# Nanobody mutations against a bacterial transcriptional regulator

The helical site on this bacterial transcriptional regulator posed a mixed chemical problem. Its acidic residues, including E22, E25 and D29, lay beside the hydrophobic F26, F30 and L79, so a binder had to cover nonpolar surface without stranding charges.

Target sequence: MTERADVVTLTYLVYDSSLESEVMEFLSDFEIRHFTQWLDILGKGGHSEPRLNSHTWPGTNHVVAILADKATEDHLYTLVAHVRKKTPGVGIKAFTVPVLRHS

Starting nanobody: EVQLVESGGGLVQAGGSLRLSCAASGSISDSISLRWYRQAPGKQRELVASIMSSGVIVYVDSVKGRFTISRDNAENTLYLQMNSLKPEDTAVYYCWDRTKENPPRVYWGQGTQVTVSS

Numbering runs sequentially along each chain, not by an antibody scheme. All structures and binding outcomes here were computed, not measured.

Initially, the nanobody's S33, R35 and R98 converged on target D29, while CDR2 lay across target F26, F30 and H82. Each step mutated the template, meaning the best nanobody so far, and was compared with it.

## Step 1: M52H and S54D

With M52H and S54D in CDR2, the nanobody was predicted to bind more weakly. M52 had rested against target E25, F26 and D29, while S54 touched E22 and hydrogen-bonded through its backbone to H82 and K86. The variant had no reliable pose. Lost hydrophobic contact or added charge near E22 could each have contributed.

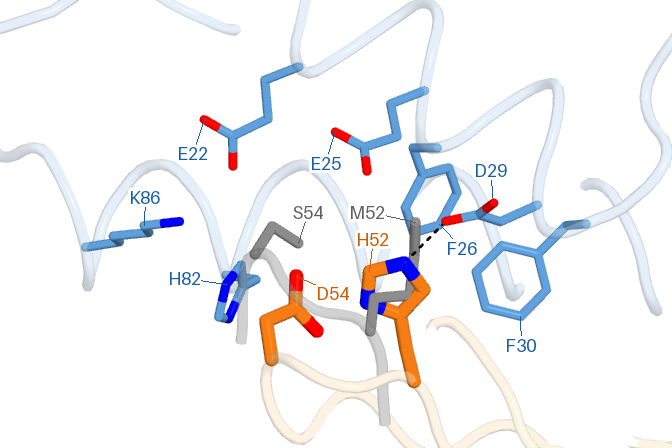
M52H and S54D near target E22, E25, F26, D29, F30, H82 and K86, with old side chains gray, new ones orange and target residues blue. The close-ups each come from a single predicted structure, whose polar contacts are dashed; only those that persist from model to model count as bonds in the text.

## Step 2: G55Y

G55Y in CDR2 was disfavored by the calculation. The glycine had only grazed target H82, and the variant could not be placed with confidence. The loop may have needed glycine's small size or backbone freedom.

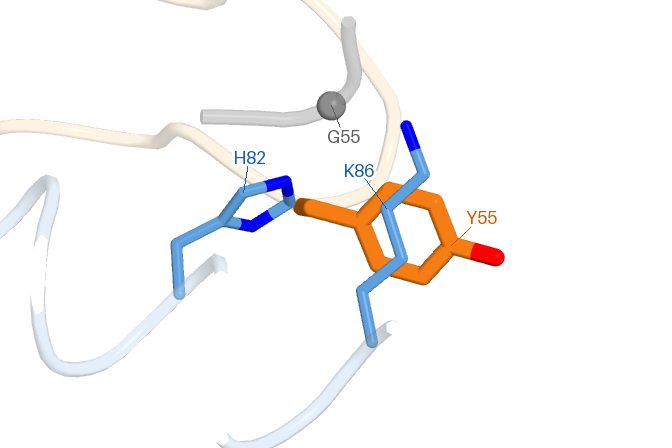
G55Y laid onto the earlier design's pose, beside target H82 and K86.

## Step 3: S53L

S53L, also in CDR2, gave a poorer predicted binder. Serine had made marginal contact with target E25, and the variant's pose was uncertain. A bulky hydrocarbon probably made a poor neighbor for that carboxylate.

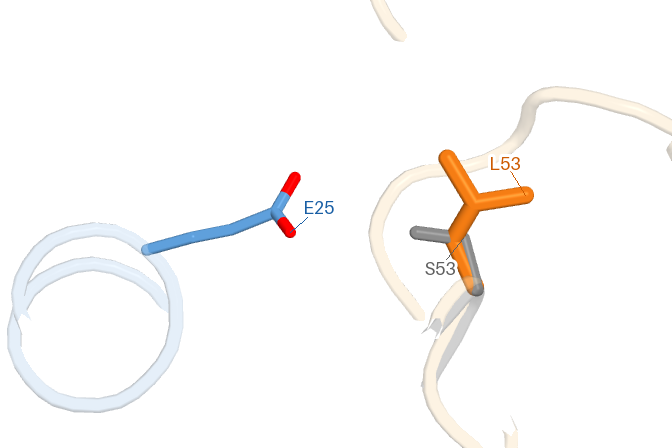
S53L laid onto the earlier design's pose, beside target E25.

## Step 4: S50W and R98K

Combining S50W in CDR2 with R98K in CDR3 made binding less likely, by the model. S50 had brushed target D29 and F30; R98 had formed a salt bridge with D29 and a hydrogen bond to the S28 backbone. No dependable pose emerged. Tryptophan may have crowded the interface, or lysine may have lacked arginine's hydrogen-bonding reach.

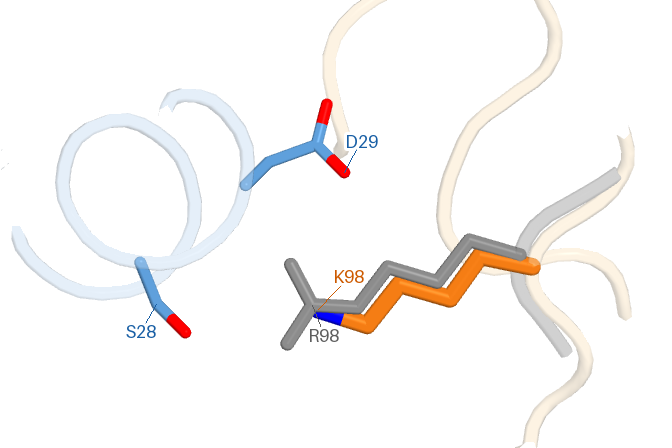
R98K laid onto the earlier design's pose, with target S28 and D29.

## Step 5: V56L

The CDR2 mutation V56L was predicted to bind more tightly. Leucine kept valine's contacts with target F26 and H82 and also reached L79, apparently filling the hydrophobic patch more fully. This variant became the template.

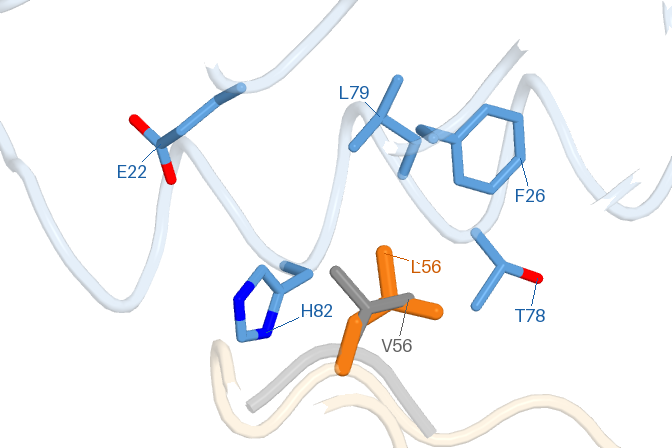
V56L among target E22, F26, T78, L79 and H82.

## Step 6: S50T and S54T

The calculation favored S50T and S54T together in CDR2. In the template, both serines had made only glancing contacts. T50 now settled against target F30, while T54 met E22 and made backbone hydrogen bonds to H82 and K86. Nanobody R35 lost its contact with F30.

The added methyl groups may have improved the fit, though neither was tested alone. Both mutations were carried forward.

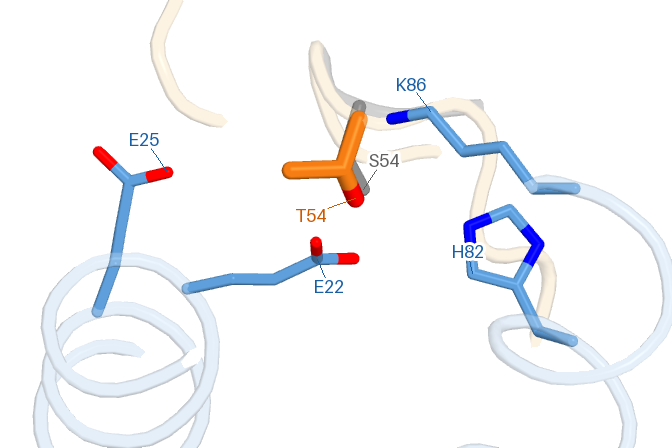
S54T with target E22, E25, H82 and K86.

## Step 7: R35E

R35E in CDR1 was predicted to bind far more weakly. Arginine had held target D29 through a salt bridge and a hydrogen bond to that residue's backbone. The variant lacked a credible pose, probably because charge reversal turned attraction into repulsion.

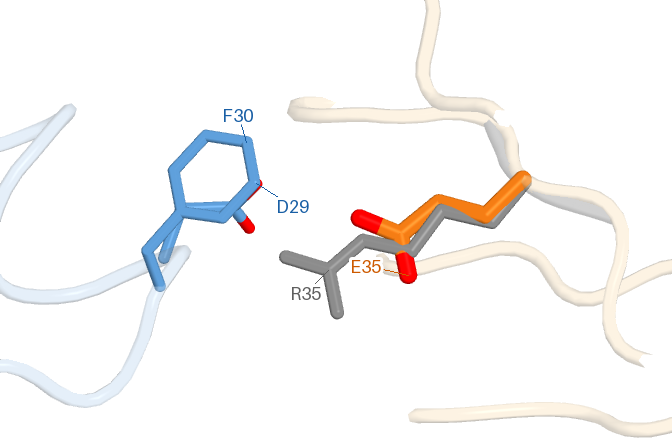
R35E laid onto the earlier design's pose, near target D29 and F30.

## Step 8: S33H

S33H in CDR1 made a much poorer predicted binder. Serine had hydrogen-bonded to target D29, whereas the variant had no trustworthy placement. Histidine can also donate a hydrogen bond, but its ring may not have fitted the space.

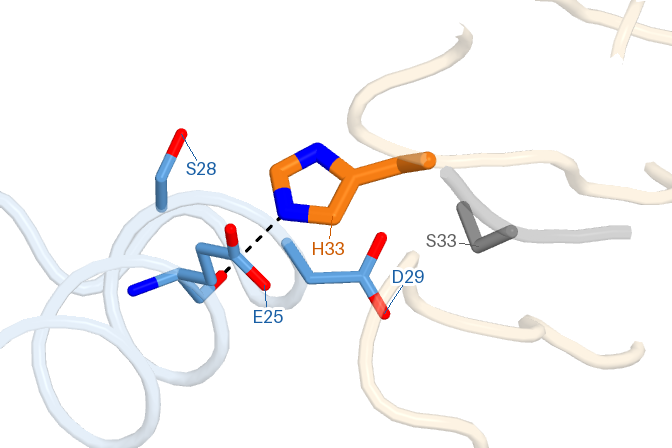
S33H near target E25, S28 and D29.

## Step 9: L56M

L56M in CDR2 was disfavored by the calculation. Leucine and methionine both touched target F26, T78, L79 and H82, so the contacts did not explain the difference. Leucine's branched, less flexible side chain may have suited the patch better.

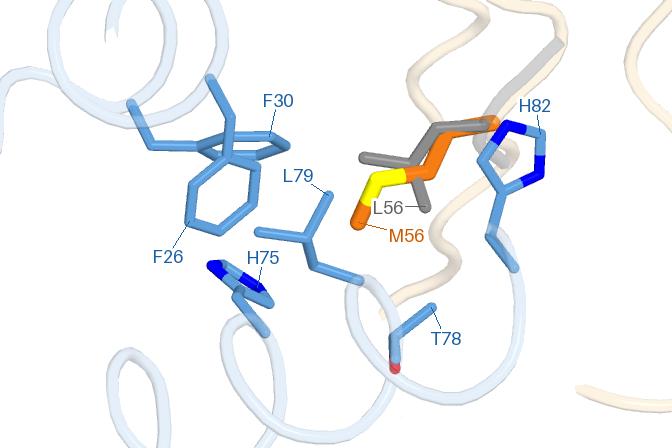
L56M among target F26, F30, H75, T78, L79 and H82.

## Step 10: M52A and G55L

The CDR2 pair M52A and G55L was far less likely to bind, by the model. M52 had covered target E25, F26 and D29, with G55 just reaching H82, and the variant's pose was unresolved. Alanine may have left a gap, or leucine may have strained the loop; their effects could not be separated.

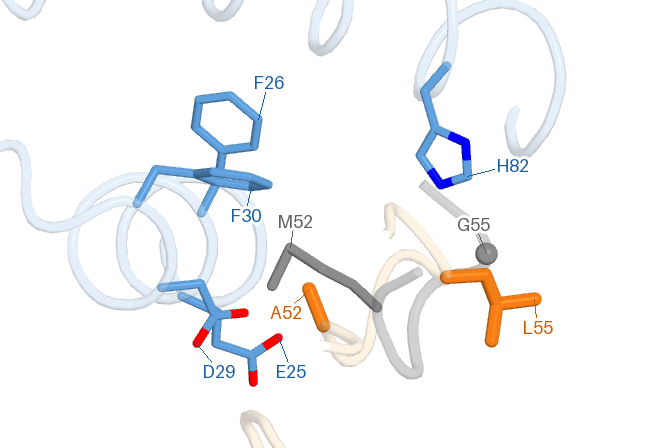
M52A and G55L with target E25, F26, D29, F30 and H82.

## Step 11: T50Y and G55P

The calculation strongly disfavored T50Y with G55P in CDR2. T50 had leaned against target F30, and G55 had skimmed H82. No convincing pose was found. As with the earlier tryptophan, an aromatic ring may have been too large at position 50, but proline's rigid backbone was an equally plausible cause.

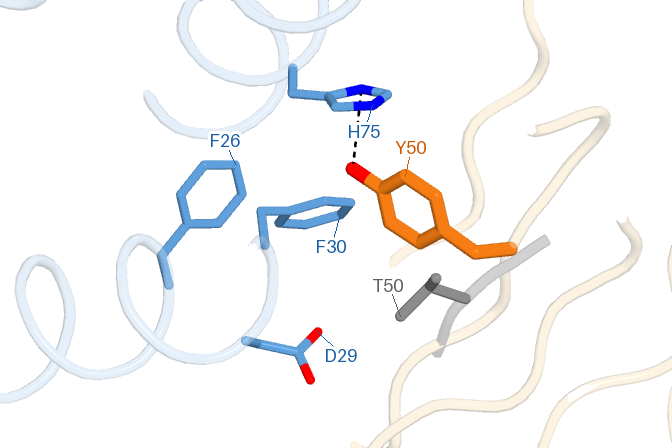
T50Y and G55P near target F26, D29, F30 and H75.

## Step 12: S33N

With S33N in CDR1, the nanobody was predicted to bind much more weakly. Serine's hydrogen bond to target D29 gave way to an uncertain pose. Together with the histidine result, this suggested that a short hydroxyl fitted where larger donors did not.

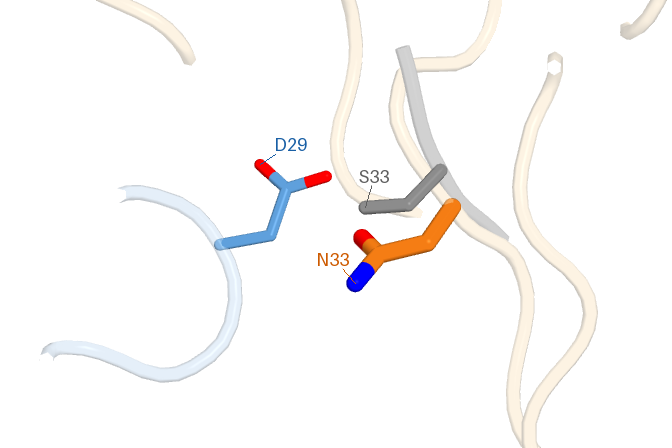
S33N beside target D29.

## Step 13: T54D

T54D in CDR2 yielded a poorer predicted binder. Threonine had touched target E22 and made backbone hydrogen bonds to H82 and K86. Aspartate contacted and hydrogen-bonded to H82 and formed a salt bridge with K86, but put negative charge near E22. Nanobody L56 also lost contact with target T78. These costs apparently outweighed the salt bridge, consistent with the aspartate-bearing variant in step 1.

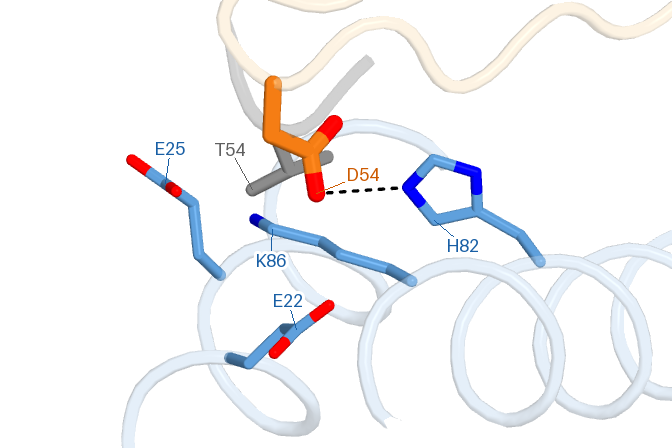
T54D with target E22, E25, H82 and K86.

## Step 14: I32H

I32H in CDR1 left the nanobody much less likely to bind, by the model. Isoleucine had lain against target E25, and the variant could not be positioned reliably. Nonpolar contact with the glutamate's carbon chain may have mattered more than offering it a polar partner.

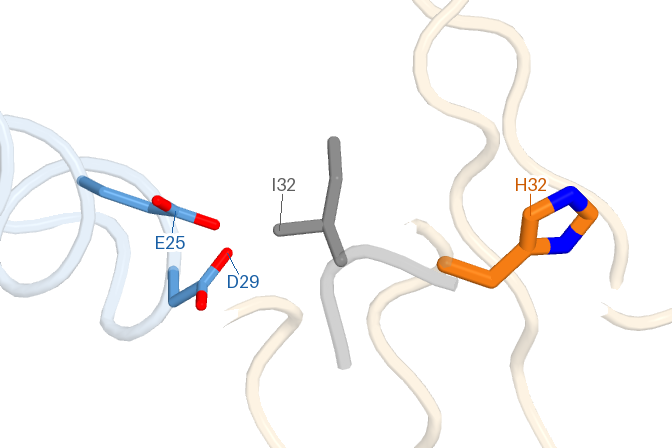
I32H near target E25 and D29.

## Step 15: V58Y

V58Y in CDR2 produced a better predicted binder. Valine had touched target F30 and H75. Tyrosine kept H75 and exchanged F30 for T78, while nanobody R35 regained contact with F30. The broad ring probably covered more of the helix bearing H75 and T78. The mutation joined the template.

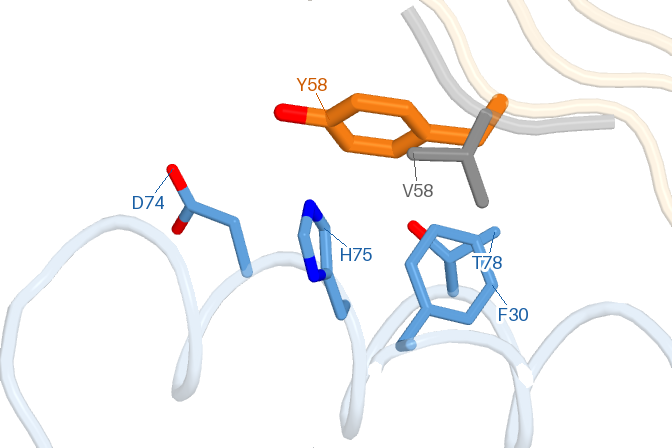
V58Y among target F30, D74, H75 and T78.

## Step 16: P104S

P104S in CDR3 was favored by the calculation and was kept. Neither residue touched the target consistently, and nanobody R98 lost its hydrogen bond to the target S28 backbone. The contacts did not explain the gain, though removing proline may have relaxed the loop.

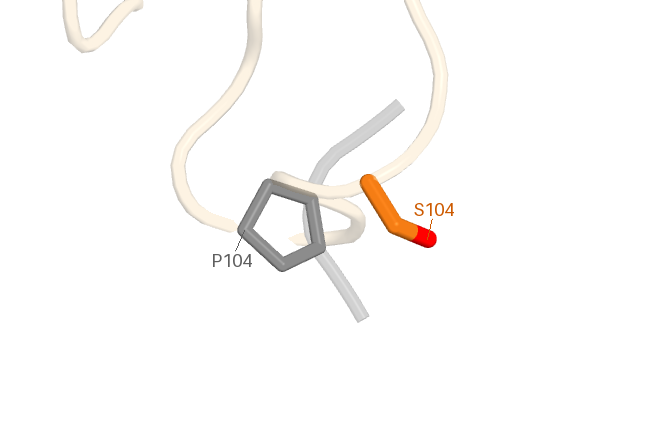
P104S, with no target residue close enough to be drawn.

## The overall best design

The best design carried S50T, S54T, V56L, V58Y and P104S. It was predicted to bind far more tightly than the starting nanobody, with a confidently modelled interface.

Final nanobody: EVQLVESGGGLVQAGGSLRLSCAASGSISDSISLRWYRQAPGKQRELVATIMSTGLIYYVDSVKGRFTISRDNAENTLYLQMNSLKPEDTAVYYCWDRTKENPSRVYWGQGTQVTVSS

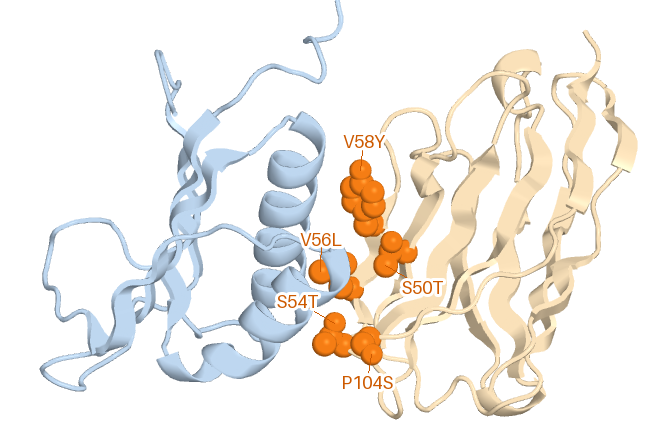
The final complex, with the target pale blue, the nanobody pale orange and side chains differing from the start as orange spheres.

## What the predictions favored at this site

The predictions favored surrounding target D29 with a small hydroxyl at nanobody position 33 and a positive charge at 35. Nanobody R98 also paired with D29, and finally with E31, but was never mutated alone.

On the nonpolar surface, they favored leucine at 56 against target F26, T78, L79 and H82, and tyrosine at 58 against H75 and T78. Nanobody I32 remained against target E25, and M52 against F26, although methionine was only replaced in paired mutations. Threonines at 50 and 54, favored as a pair, met target F30 and E22 respectively, with the backbone at 54 bonding to H82 and K86. Serine was preferred to proline at 104, away from the target.

The calculations argued against acids at nanobody positions 35 and 54, larger donors at 33, histidine at 32, leucine at 53 and methionine at 56. Every variant that replaced G55 or put an aromatic ring at 50 was also disfavored, though only G55Y was tested alone.